The target is a SiaC family regulatory phosphoprotein domain-containing protein from Cytophagales, possibly a single domain of it: MTQSFVSYPGPAYPQVAIDLNASNFTLQGDSFMLLADEFYGQLTQKLRTLLNSPQLKPPLHCHFDLDYYDTKSFKCIYNILSMLQGSGKKIEVHWKIHFQDYASLETAIDLQGDFPGLNFVFD

The starting antibody Fv, with heavy (HC) and light (LC) chains each numbered sequentially, is: VH: QVQLQQSGAELARPGASVKLSCKATGYTFTRQSMQWVKQRPGQGMEWIGAILPEFGLTRYTQKFKGKATLTADKSSSTAFMQLRSLASEDSAVYYCARLLLTPKLQALDYWGQGTTLTVSS VL: QAVVTQESALTTSPGETVTLTCRSSTGAVTTSNYANWVQEKPDHLFTGLIGGTSNRVPGVPARFSGSLIGDKAALTITGAQTEDEAIYFCALWYNEHFVFGGGTKLTVL

This is the structural model for those sequences.
């Protein structure tokens, strides 16, 4: 059973896909919306529902395929990672690295260190 | 001081494989990506790919996918490139180069001395 | 598929200012191309000069500067010296890979 997150319009919002049957979540594109708390708050609740589903087949694969994200979006995503780690479920986090971007590399190192309970796979 | 020391010249037959090495000293090997570049006479320079040793993560130009495999050994601070199914067009000088990545700089700053590969029938 | 084009050769004299250019077949060069300039001297001696469009590698003389001029990346040598005689390559980043130009042979007479 595939469950889709309703996309917000415009280039500032990433695409969201949630597929319960594949135990898969994908966030793709750019994130620089003004109302980040609203968007990511709704996403967090959808992810809580996914994590509590008896049909979920661990590990949950979470893909963060982001090209650009602003500071506010990153804070929201950081909180989602904290929630995923705190769930006690097996979580595999796929995180995109941009080879020419110093901040991208440093973020990847920091996330792996900050969330030892999550299994990071960098792309 | 940063130094990239490449392995010595190689002679190979068509169809064989070869593994070239690049030993890095003078910096934190795992935090900077290592690039590989092919130079043939009259053909200029071709970027083959890069490896980020921290995560074993690689990038390749499409032409070299399936031809080149990049690896790194963190304990010896050594990057490797394996070339397979060698043909005459693989005869070239191959360089490793560091990409220095800081908040202000993204530069191919230090280069190895090059390894000459000759593929002969 | 992108092609990076440089002047094949340029001649200058000591003390003169010379500008080398680097053009992309896909459109205007931007800072997202992270333009690099690399010097090759005899005996296959490669040295990085500029990265990220305009940032000088530590230890590179101040006479070397990088910029965007029009749709191109540029390397400017202000007050060229005889030891600047070399081949200069640019490299442009296209999301996941570099593409090198053909190199400019700079002669300093």

All structures here, and every gain, loss or tie, are computed estimates rather than measurements.

The first candidate, HC Arg31→Gly/Leu57→Asp/Pro103→Gly, is far inferior to the starting design by the score. Originally these residues touch target Ile109, the Ile97/Phe99/Asp123 patch and Tyr102, respectively. The candidate has no reliable modelled pose. Lost packing and a new negative charge near target Asp123 are plausible, inseparable causes.

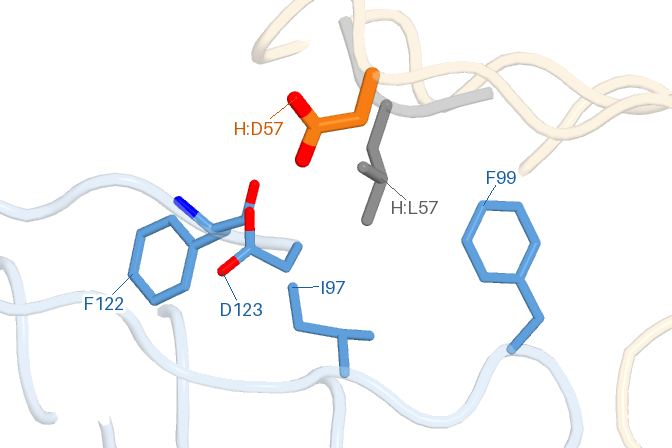
HC Leu57→Asp, overlaid on the earlier pose near target Ile97, Phe99, Phe122 and Asp123, with the old side chain gray, the new orange and target residues blue. Dashes in these pictures mark polar contacts in a single prediction; the text goes by what most predictions agree on, which may be fewer bonds.

HC Leu101→His, in CDR-H3, is also far inferior. The leucine lies against target Gln100, Asp101 and Tyr102, whereas with histidine the complex cannot be modelled confidently. This site apparently suits leucine's nonpolar shape better than a polar ring.

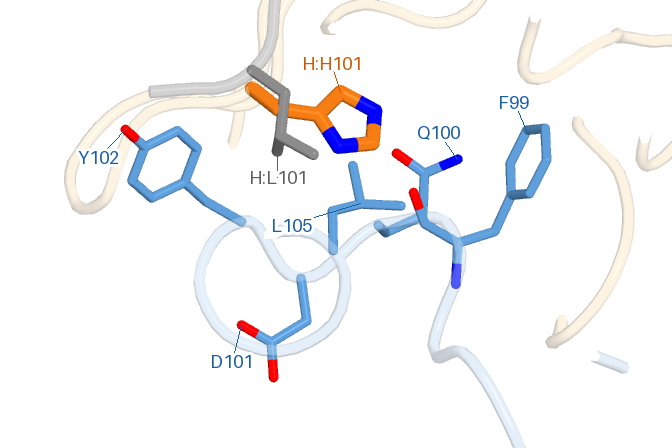
HC Leu101→His beside target Phe99 through Tyr102 and Leu105.

LC Trp93→Gln/Phe98→Tyr, in CDR-L3, is superior by the score and becomes the incumbent. Gln93 trades tryptophan's packing on target Phe99 and Gln100 for a hydrogen bond to target His98, and Tyr98 only grazes Gln100. Elsewhere, HC Ser33 and Gln35 gain hydrogen bonds to target Gln100, and LC Tyr34 gains one to target Asp101. This polar network may outweigh the lost packing, though neither substitution can be credited alone.

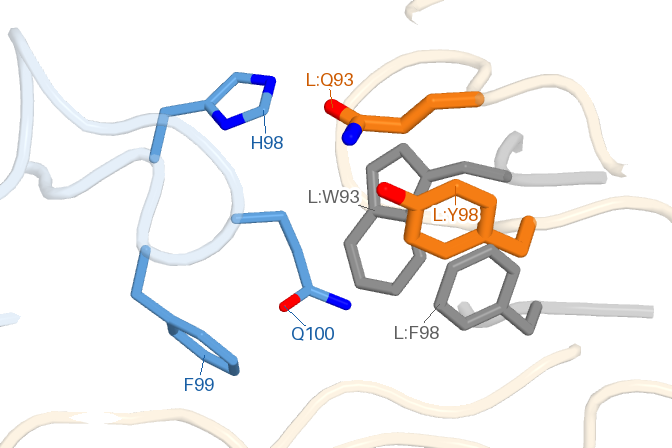
LC Trp93→Gln/Phe98→Tyr with target His98, Phe99 and Gln100.

LC Tyr98→Gly gives an inferior candidate. Tyrosine's light touch on target Gln100 disappears, as do the hydrogen bonds from HC Ser33 and LC Tyr34. The ring may therefore support its neighbors more than its own contact suggests.

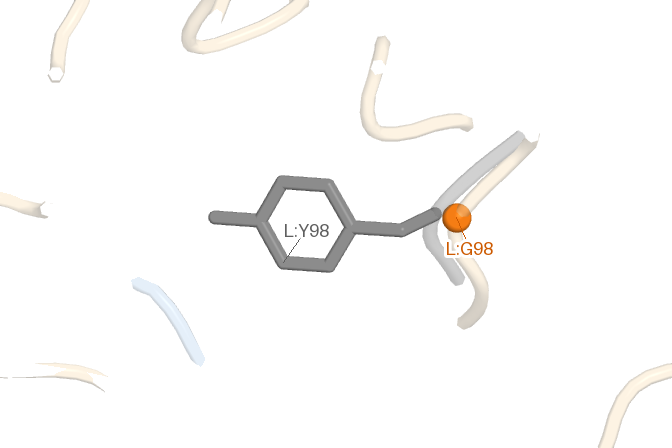
LC Tyr98→Gly, with the old binder overlaid on the new pose and no target residue close enough to draw.

With HC Glu54→Leu, in CDR-H2, the candidate is superior and replaces the incumbent. Glutamate has no stable target contact, while leucine packs against Ile109 on the target helix. Covering this nonpolar side chain with another likely explains the gain.

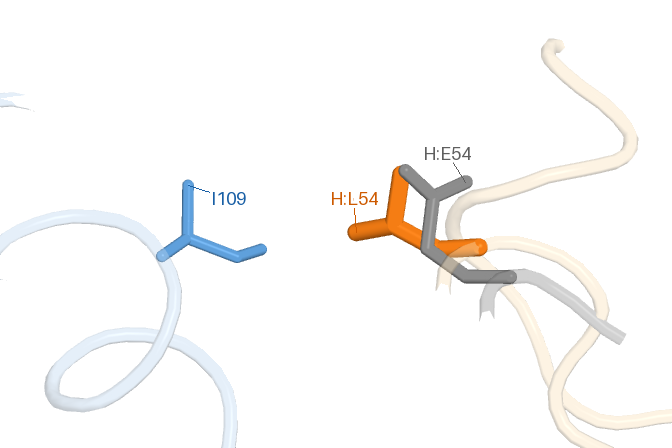
HC Glu54→Leu next to target Ile109.

The score rates HC Arg31→Tyr/Phe55→Leu with LC Tyr34→Trp far inferior. Tyr31 makes fuller contact with target Leu105, but Leu55 keeps only Phe122 of the target trio Ile97, Ile109 and Phe122. Trp34, lacking the hydroxyl, loses the hydrogen bond to target Asp101. A smaller residue at HC 55 probably cannot span helix and strand, although the blame may be shared.

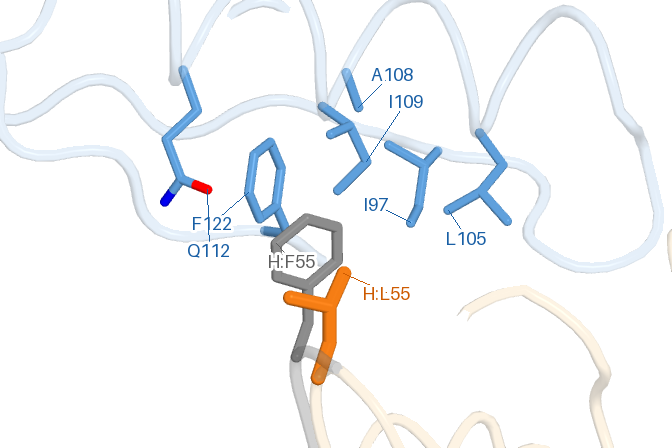
HC Phe55→Leu among target Ile97, Leu105, Ala108, Ile109, Gln112 and Phe122.

HC Ser33→Thr with LC Tyr34→Trp/Gln93→Met is inferior to the incumbent. Threonine preserves serine's packing on target Phe99 and its hydrogen bond to Gln100. The LC substitutions give up hydrogen bonds to target Asp101 and His98 for glancing contacts, making them the likelier cause.

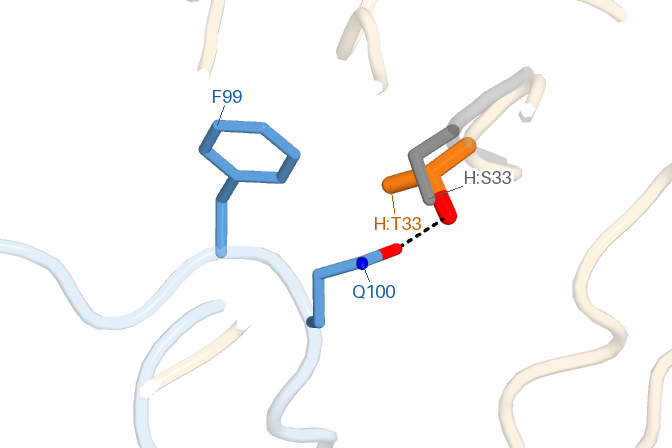
HC Ser33→Thr beside target Phe99 and Gln100.

Pairing HC Leu57→Phe with LC Gln93→Ile also produces an inferior candidate. Phe57 retains target Ile97, Phe99 and Asp123 but loses Phe122, and Ile93 rests on target Gln100 instead of bonding to His98. HC Ser33 and Gln35 lose their hydrogen bonds to Gln100, and added packing by HC Trp47 and Phe55 seemingly fails to compensate.

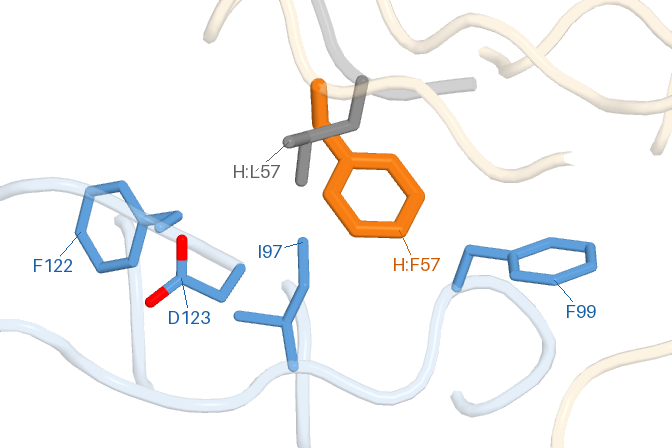
HC Leu57→Phe with target Ile97, Phe99, Phe122 and Asp123.

HC Leu101→Gln/Pro103→Tyr with LC Gln93→Asn is far inferior by the score. Gln101 gains hydrogen bonds to the target backbone at Phe99 and Gln100 but leaves Asp101, and Tyr103 meets target Tyr102 as proline does. The shorter Asn93 loses the bond to target His98. These contacts hardly explain so large a drop, though the earlier histidine result suggests that replacing Leu101 contributes.

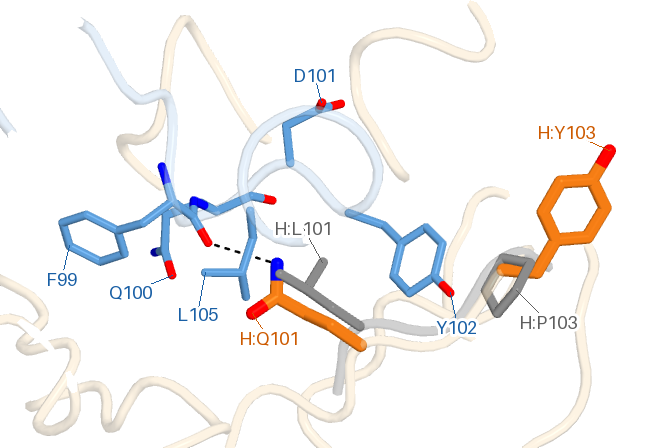
HC Leu101→Gln/Pro103→Tyr near target Phe99 through Tyr102 and Leu105.

For HC Leu57→Tyr/Thr58→Ala, the result is again far inferior. Tyrosine bonds to the backbone of target Phe122 but abandons leucine's packing on Ile97 and Phe99, while alanine loses threonine's faint contact with Phe99. HC Phe55 also leaves target Ile109, and LC Gln93 no longer bonds to His98. One new hydrogen bond appears to be poor payment for these losses.

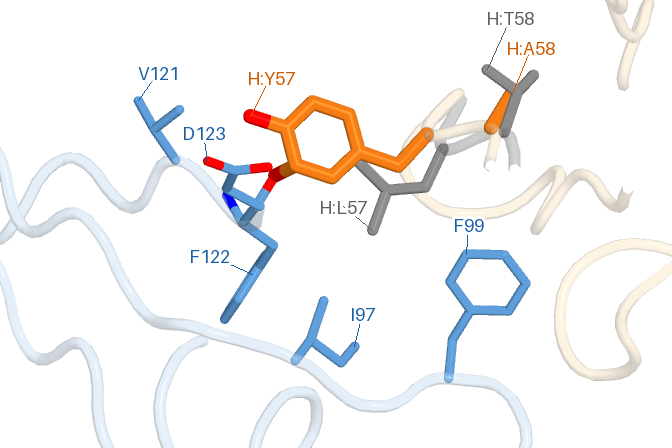
HC Leu57→Tyr/Thr58→Ala beside target Ile97, Phe99 and Val121 through Asp123.

HC Leu99→Ser, in CDR-H3, is inferior by the score. Leucine packs on target Gln100, which serine scarcely reaches, and the hydrogen bonds to Gln100 from HC Ser33 and Gln35 vanish. In this setting, leucine may help hold that glutamine against its polar partners.

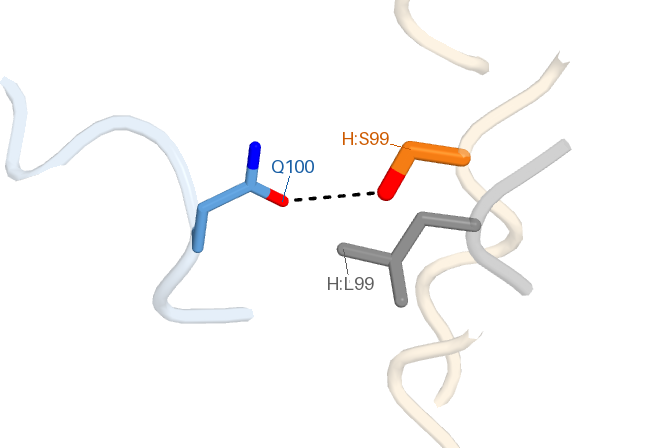
HC Leu99→Ser next to target Gln100.

HC Leu99→Gly with LC Gln93→Trp/Tyr94→Phe proves superior, and all three substitutions pass into the incumbent. Gly99 loses contact with the target, LC 94 has no stable contact before or after, and the HC Ser33 and Gln35 hydrogen bonds again disappear. This time, however, the restored Trp93 packs on target Phe99 and Gln100 in place of the His98 bond. HC Phe55 and Leu101 also reach target Leu105, and Phe55 regains Ala108. Broader packing may thus replace the polar network, making Leu99 dispensable, but no substitution is isolated.

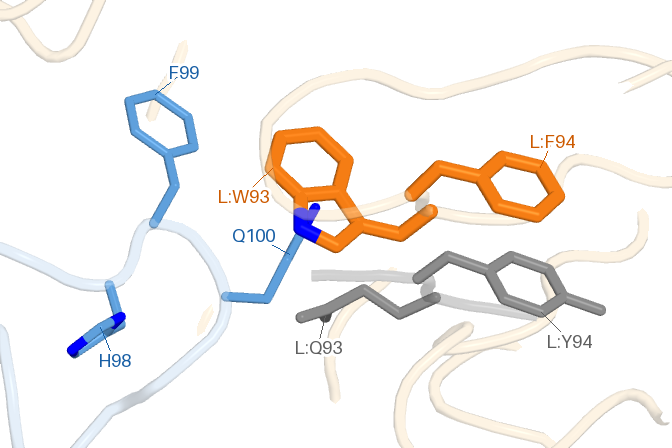
LC Gln93→Trp/Tyr94→Phe near target His98, Phe99 and Gln100.

By the score, HC Arg31→Leu with LC Tyr98→Gln is inferior. In the incumbent, Arg31 now forms a salt bridge with target Glu106, and Tyr98 both packs on and hydrogen-bonds to target Gln100. Uncharged Leu31 merely brushes target Leu105, and Gln98 makes no lasting contact. Either loss could explain the decline.

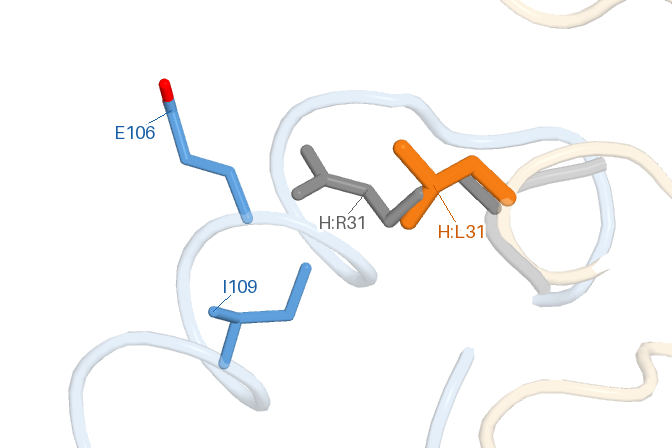
HC Arg31→Leu with target Glu106 and Ile109.

HC Arg59→Thr/Leu101→Ile with LC Trp93→Phe comes out far inferior. Threonine still touches target Phe99 but lacks arginine's long reach and its hydrogen bonds to the target backbone at Ile97 and Asp123. Ile101 loses target Asp101, while Phe93 keeps tryptophan's partners. HC Leu52 and Leu57 also slip off Phe99, suggesting that the lost bonds help seat CDR-H2, though the isoleucine may matter too.

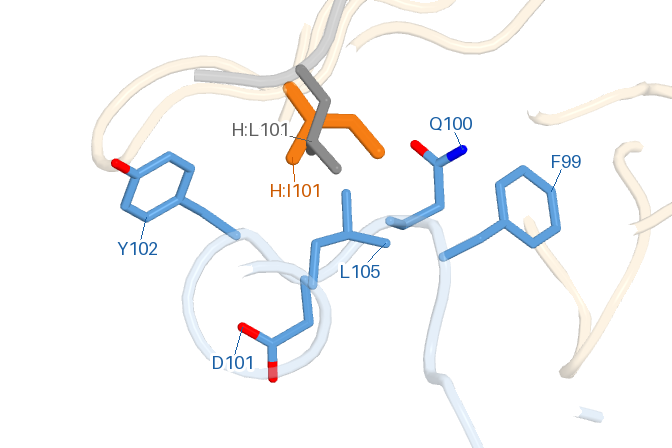
HC Leu101→Ile beside target Phe99 through Tyr102 and Leu105.

The combination HC Leu52→Gly/Leu101→Gly with LC Tyr98→Trp is far inferior as well. The glycines remove side chains that cover target Phe99 and the Gln100–Tyr102/Leu105 patch, and tryptophan lacks the hydroxyl of Tyr98, a hydrogen-bond partner of Gln100. No dependable pose emerges, plausibly because several supports go at once.

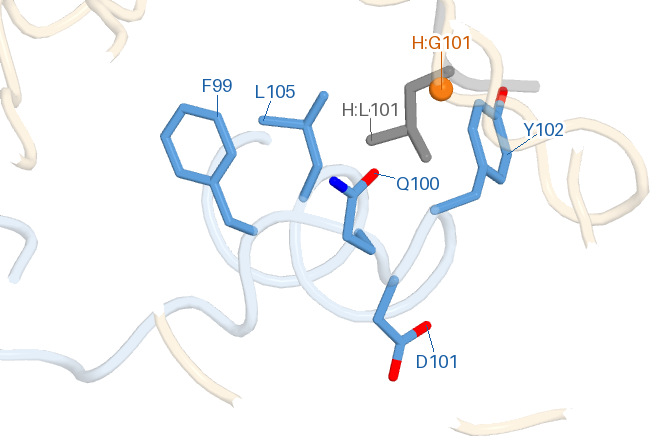
HC Leu101→Gly, overlaid on the earlier pose near target Phe99 through Tyr102 and Leu105.

The best design carries HC Glu54→Leu/Leu99→Gly and LC Tyr94→Phe/Phe98→Tyr, with LC 93 back at its original tryptophan. It is far superior to the start by the score, and its interface is predicted with confidence: VH: QVQLQQSGAELARPGASVKLSCKATGYTFTRQSMQWVKQRPGQGMEWIGAILPLFGLTRYTQKFKGKATLTADKSSSTAFMQLRSLASEDSAVYYCARGLLTPKLQALDYWGQGTTLTVSS VL: QAVVTQESALTTSPGETVTLTCRSSTGAVTTSNYANWVQEKPDHLFTGLIGGTSNRVPGVPARFSGSLIGDKAALTITGAQTEDEAIYFCALWFNEHYVFGGGTKLTVL

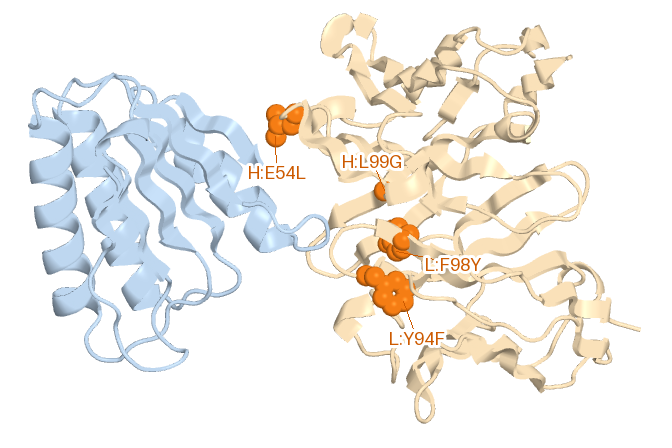
The final complex, with the target pale blue, the binder pale orange and side chains that differ from the start as orange spheres.

The predictions favor a largely nonpolar grip on the target's Ile97–Asp101 loop and the surfaces beside it. Target Phe99 is enclosed by small HC Ser33 and Ala50, aliphatic HC Leu52 and Leu57, and aromatic LC Trp93. HC Phe55 spans the target helix and the strand at Phe122, and a leucine at HC 54 adds cover for Ile109. HC Leu101 lies across target Gln100, Asp101, Tyr102 and Leu105, with HC Pro103 also on Tyr102. The favored polar partners are HC Arg59 for the target backbone at Ile97 and Asp123, HC Arg31 for Glu106, and LC Tyr98 for Gln100, which LC Tyr34 also touches.

The predictions argue against replacing HC Leu101 or stripping the ring from LC 98. Less certainly, since these substitutions come only in combinations, they disfavor charged or aromatic residues at HC 57, a smaller side chain at HC 55, tryptophan at LC 34 and the loss of either arginine. New hydrogen bonds do not reliably make up for lost packing on this surface.